Side-chain swaps in a nanobody against a Nocardia acyl carrier protein

The target was an acyl carrier protein from Nocardia.

Target sequence: MMREDVTVLDKAREILILVLDVNDAEVGSHSSFRDDLKMDSLEKIEFIARAERSFGRTLDLYQVAEADTLAELVPLLRDAR

Starting nanobody: QVQLVESGGGLVQPRGSLRLSCAASGFTSSINRVSWYRQAPGKEREMVSTIRSKSGIANYSDSVKGRFTISRDNAKNTVYLHMNSLKPEDTAVYYCNALLKDSNPWGQGTQVTVSS

Folding the sequences together gives this model.
Amino acid sequence: MMREDVTVLDKAREILILVLDVNDAEVGSHSSFRDDLKMDSLEKIEFIARAERSFGRTLDLYQVAEADTLAELVPLLRDAR
Amino acid sequence: QVQLVESGGGLVQPRGSLRLSCAASGFTSSINRVSWYRQAPGKEREMVSTIRSKSGIANYSDSVKGRFTISRDNAKNTVYLHMNSLKPEDTAVYYCNALLKDSNPWGQGTQVTVSS
């Protein structure tokens, strides 16, 4: 894992914990947002909005909407403009 | 093991207000999230608002943001949907839904009708 990926992962994890009211120990890089963390569609919209503000970037909504784990999301956040 | 009962629906004029209640009974300490959904005639059920039990973080659909507020009263085990600036397109049956570890119970629904 590249150093930039670790920073992106940590920031994204913090946002996820805030939005979903979960403990850090409950969130692995491959935890399913839908099935493991029970994220609903309004919460996913909130997560995306917070991520855009935190990373100062516009996200590809199609790709981000399909991502269901932090591992899938990190490259999208790293490469966003 | 958790039962939900909605109330507070009714007939209201446009730009009016209503407060819906979702009263929970049973093993209520296990509720992780309460959500409001609505279903208008001929349409699919849609999420309106949600609130997480510990943090109290609330989320709203774009169609109601700024007009509706979700809140909770833990002493009464009740979640409210405060609806303001009501429009005819808000006419629907409103349902509450709770997220528990092993179940997702629904209430029976309460009708909201906004007449023009």

All structures and binding effects were computed, not measured, and may be mistaken.

The first step made R52S and N59D in the binder's CDR2 (numbering is sequential along each chain). R52 had formed a salt bridge with target E43 and a hydrogen bond to the target's L20 backbone, while N59 lay against target L42 and E46. The result was a predicted loss, with no reliable binding pose. Removing a positive charge and adding a negative one probably suited this acidic surface poorly.

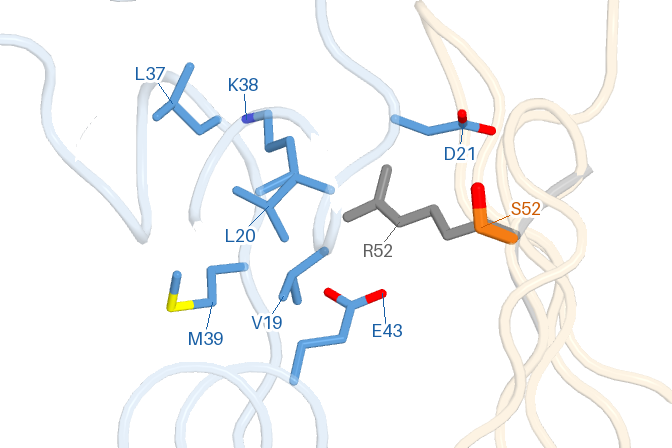
R52S overlaid on the earlier pose near target L20, D21 and E43, with the old side chain gray, the new one orange and target residues blue. The close-ups each come from a single predicted structure, whose polar contacts are dashed; some don't hold up in repeat predictions, and the text doesn't count them.

The starting design remained the reference, the best so far and the basis for the next variant. Step 2 combined R52W and N59H with L99W in CDR3, where leucine had rested against target K38. This variant was expected to be a weaker binder. Its placement was uncertain, but tryptophan could not replace the arginine's salt bridge, and the rings may have crowded the interface.

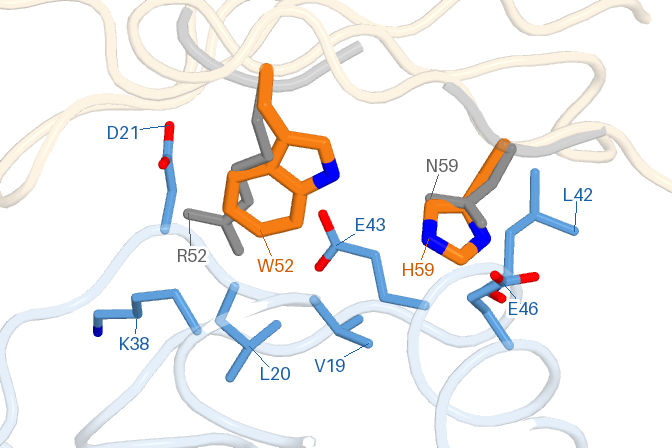
R52W and N59H overlaid on the earlier pose near target D21, L42, E43 and E46.

Step 3 introduced R33K, S35P and R52E. In CDR1, R33 had paired with target D40 and E43 and hydrogen-bonded to the target's K38 backbone, while S35 grazed D40. A predicted loss followed, without a dependable pose. Glutamate at 52 plausibly repelled target E43, and proline may have distorted the binder's backbone.

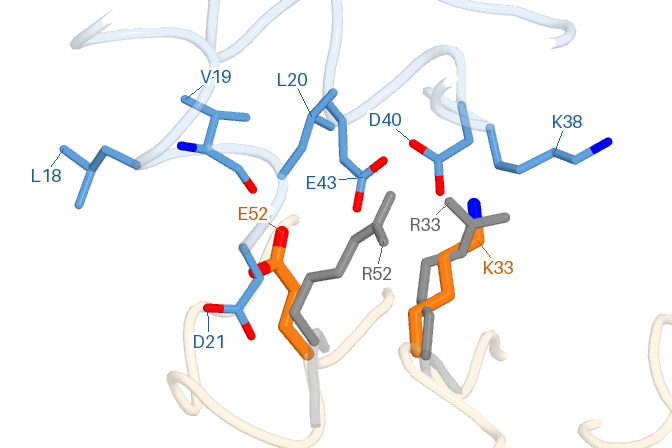
R33K and R52E overlaid on the earlier pose near target D21, D40 and E43.

In step 4, R33K accompanied T50H, at a CDR2 threonine that lightly touched target D40, L42 and E43. Binding was expected to be weaker, and the contacts were unresolved. Lysine kept the charge but lacked arginine's broad hydrogen-bonding group; alternatively, histidine may have been too bulky at 50.

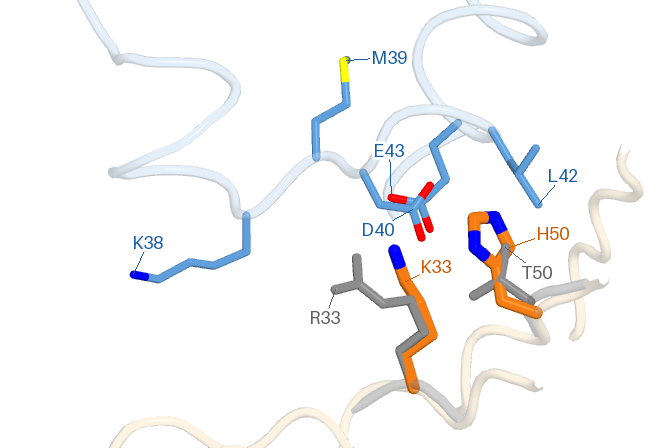
R33K and T50H overlaid on the earlier pose near target K38, D40 and E43.

Step 5 paired S35G, beside target D40, with I57Y, where the CDR2 isoleucine had leaned on target L18. The pair brought a predicted loss. No clear pose emerged to show whether the larger ring or the more flexible glycine was responsible.

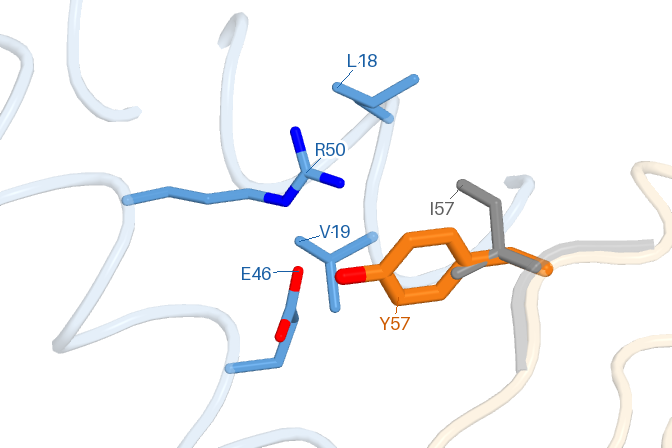
I57Y overlaid on the earlier pose near target L18 and V19.

Step 6 made N32K, S55K and I57T. N32 had no steady partner, S55 hydrogen-bonded to target D21 through both backbone and side chain, and I57 met target L18. This was a predicted gain, and all three swaps entered the reference. K55 kept the backbone bond and lay against D21, K32 just reached target E26, and T57 brushed target L18, V19 and D21. Binder R52 also gained hydrogen bonds to the backbone of target L37 and K38, as did binder K54 to target N23. Extra positive charge near acidic residues may have helped, although no swap was tested alone.

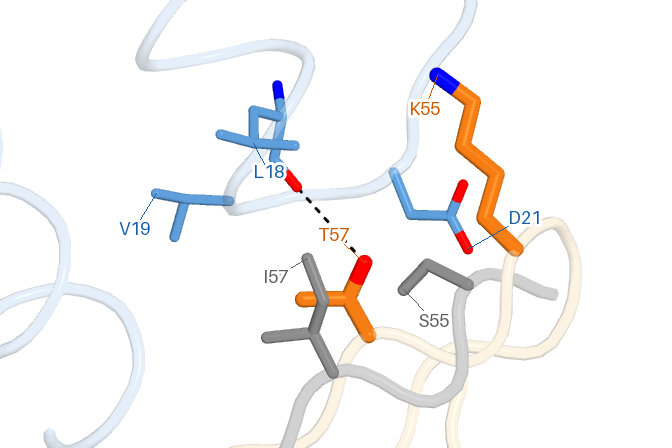
I57T and S55K beside target L18, V19 and D21.

R52K, G56A and L99T made up step 7. R52 had bonded to the target backbone at L20, L37 and K38 while pairing with E43; the G56 backbone bonded to target D21, and L99 met K38. The predicted loss was large, and no trustworthy pose remained. Lysine probably could not reproduce arginine's network, and alanine may have strained the turn beside D21.

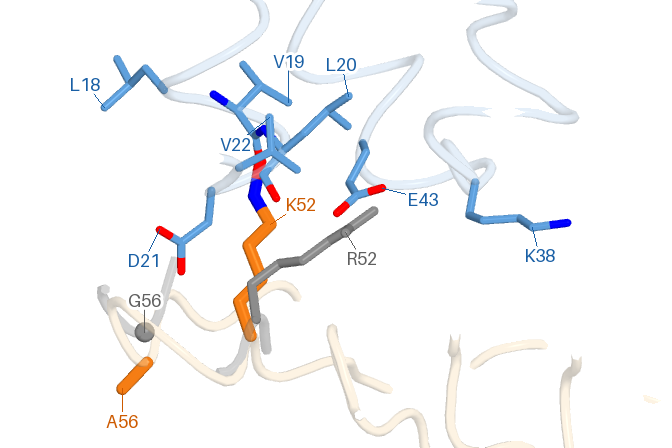
R52K and G56A beside target L20, D21, K38 and E43.

Step 8 changed CDR1 through K32L, R33F and S35Y. K32 and S35 had only skimmed target E26 and D40, respectively, whereas R33 held salt bridges to target D40 and E43. The variant was expected to be a far weaker binder. It could not be placed reliably, but its uncharged, largely hydrophobic side chains were likely poor partners for these carboxylates.

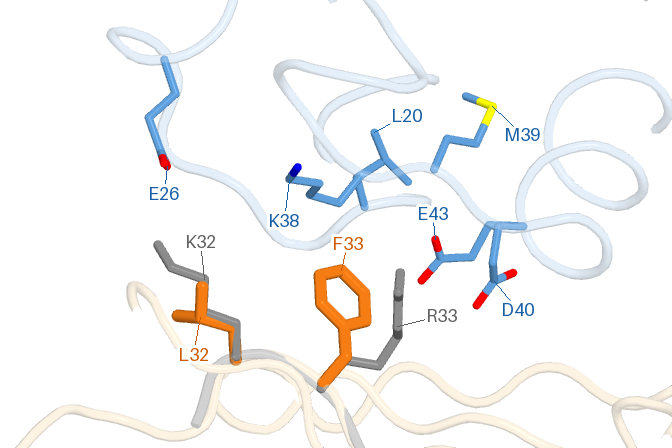
R33F and K32L overlaid on the earlier pose near target E26, D40 and E43.

Step 9 combined T50L, K54N and K55R. T50 had sat loosely by target D40, L42 and E43, both lysines held target D21 through their backbones, and K54 also bonded to target N23. A large predicted loss resulted, with no settled pose. Leucine beside the target's acids was one possible cause, inseparable from the lysine swaps.

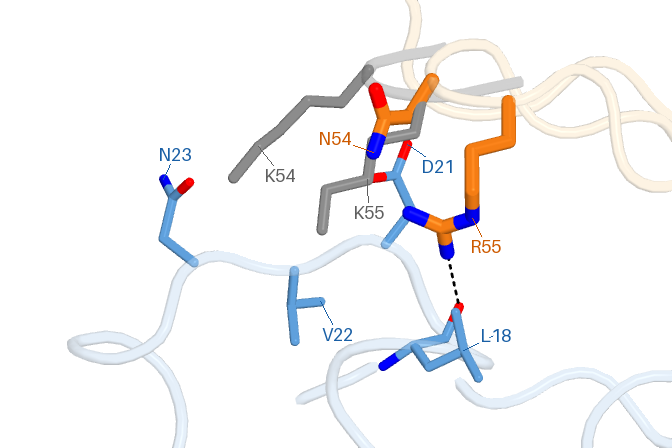
K54N and K55R beside target D21, V22 and N23.

In step 10, K55H replaced a lysine lying against target D21, and N59D an asparagine by then only grazing target L42, E43 and E46. Much weaker binding was expected. The new contacts were uncertain, but both swaps made the binder less positive opposite acidic residues, a likely penalty.

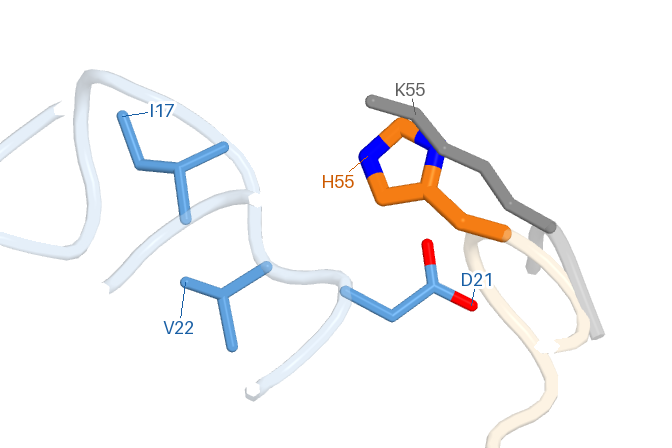
K55H overlaid on the earlier pose near target I17, D21 and V22.

Step 11 made K55T and T57S, where K55 had contacted target D21 and T57 had brushed target L18, V19 and D21. Together they produced a large predicted loss and left the pose undetermined. Losing the long, positive side chain next to D21 may have been the main cost.

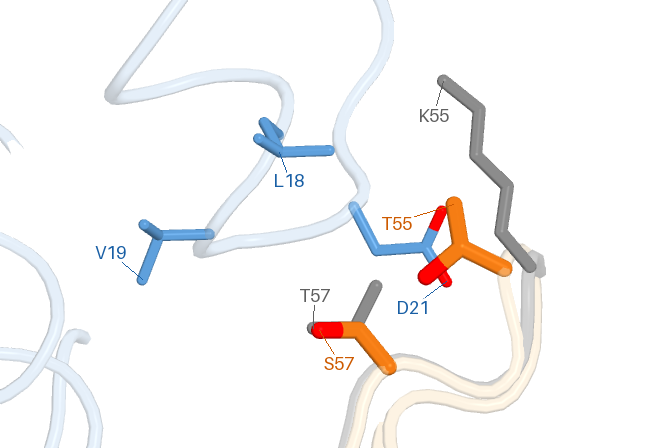
T57S and K55T overlaid on the earlier pose near target L18, V19 and D21.

Step 12 introduced S35M, N59A and L99S. S35 had faint contact with target D40, as did N59 with target L42, E43 and E46, while L99 rested on target K38. The outcome was a predicted loss. M35 still grazed D40, A59 settled against L42 and E43, and binder T50 packed against D40 and E43, hydrogen-bonding to the former. S99, however, had no steady partner, so the lost packing on K38 may have outweighed these additions.

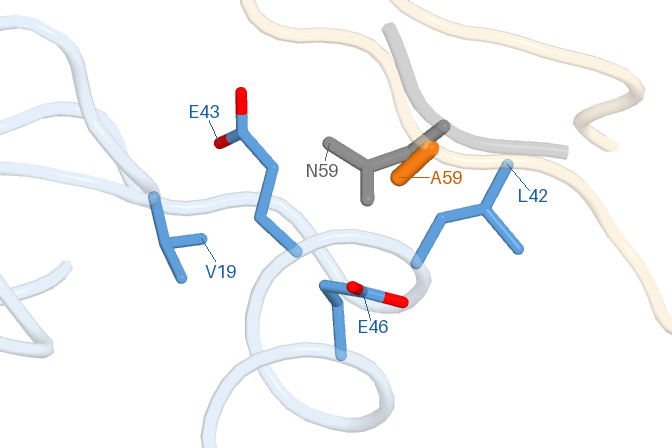
N59A beside target L42, E43 and E46.

Step 13 applied R52I, K55Y and G56T to residues that all contacted target D21, with R52 also bridging to target E43. This design was expected to be a much weaker binder, and no reliable arrangement emerged. Isoleucine offered neither arginine's charge nor its side-chain hydrogen bonds, which probably contributed.

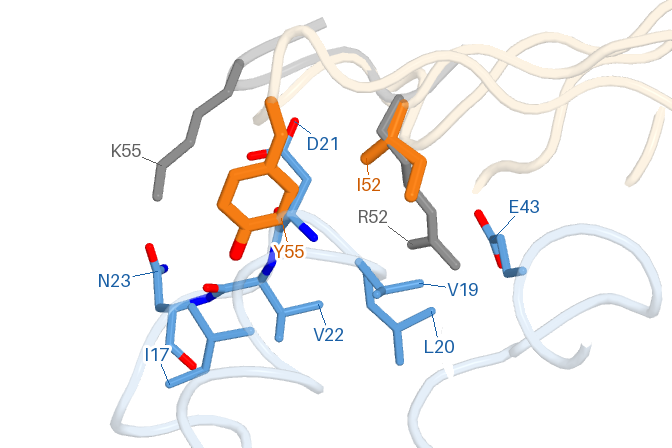
R52I and K55Y overlaid on the earlier pose near target L20, D21 and E43.

Step 14 paired T50N with K54P. T50 had lightly touched target D40, L42 and E43, and K54 had hydrogen-bonded to target D21 and N23. The predicted gain was large, and both swaps joined the reference. N50 hydrogen-bonded to D40, and binder K32 formed a salt bridge with target E26, while P54 lost the lysine's bonds and merely grazed D21. The compact amide probably suited D40, and proline may have stiffened CDR2 in a favorable shape, but their contributions were not separated.

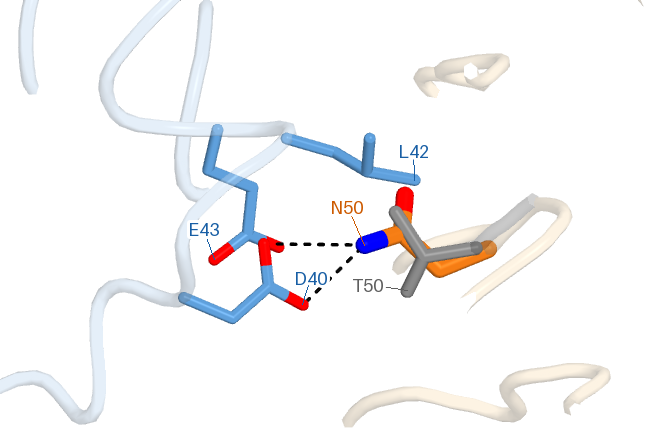
T50N beside target D40, L42 and E43.

Step 15 made N50K and S53Y, replacing the asparagine bonded to target D40 and a serine at the edge of target D21. A large predicted loss followed, with no dependable pose. Although lysine's charge complemented D40, either new side chain may have been too large for its site.

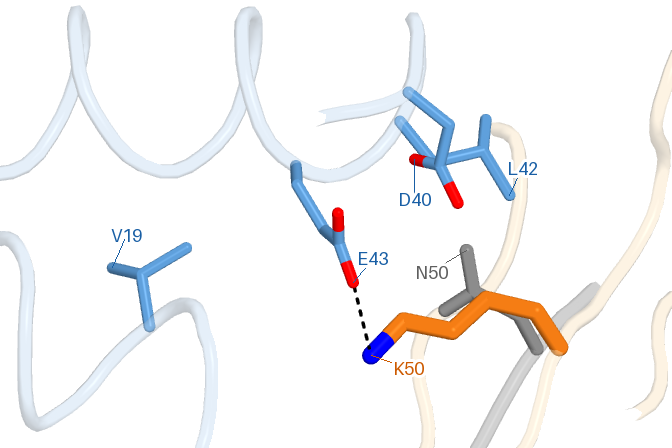
N50K beside target D40, L42 and E43.

Step 16 combined K32Q and T57S. K32 had paired with target E26, and in this reference T57 bonded to the target's L18 backbone and lay against V19. Predicted binding was essentially unchanged, and the reference was kept. Q32 had no steady contact, while S57 retained the hydrogen bond without the packing. The E26 bridge and threonine's methyl group thus seemed dispensable, hinting that K55T drove the loss in step 11, albeit on a different background.

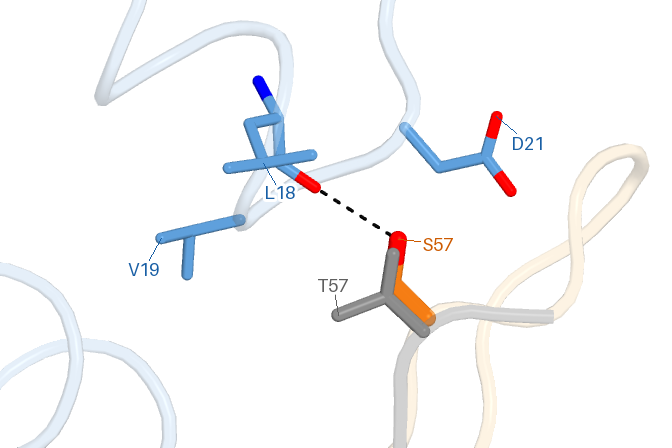
T57S beside target L18, V19 and D21.

The best design came from step 14 and carried N32K, T50N, K54P, S55K and I57T. It was expected to be a far stronger binder than the start, with moderate confidence in its modelled interface.

Final sequence: QVQLVESGGGLVQPRGSLRLSCAASGFTSSIKRVSWYRQAPGKEREMVSNIRSPKGTANYSDSVKGRFTISRDNAKNTVYLHMNSLKPEDTAVYYCNALLKDSNPWGQGTQVTVSS

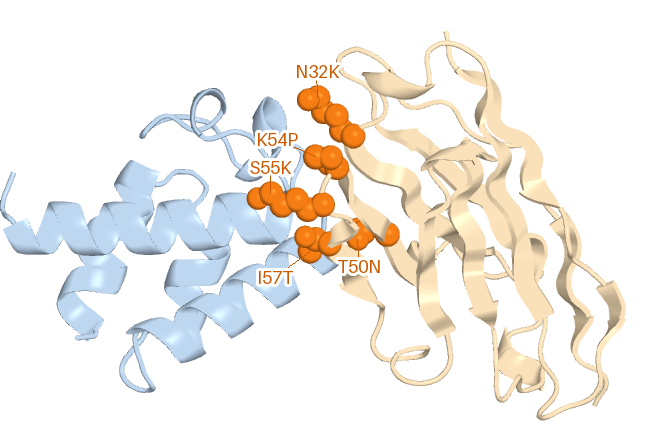
The final complex, with the target pale blue, the binder pale orange and side chains differing from the start as orange spheres.

Overall, the predictions favored positive charges and hydrogen-bond donors fitted to the target's acids and exposed backbone. Binder R33 and R52 appeared central, engaging target D40, E43 and nearby backbone; every variant replacing either, even with lysine, fared worse, though always alongside other swaps. The favored CDR2 had a compact amide at 50 for target D40, proline at 54, lysine at 55 and glycine at 56 around target D21, and a small hydroxyl side chain at 57 for the target's L18 backbone. Binder M47 supplied packing against target D40 and L42, as did binder L99 against target K38, whereas the charge at binder position 32 seemed optional. The predictions disfavored combinations placing acids at binder positions 52 or 59, large side chains at 35, 50, 53 or 57, or small polar residues at 99.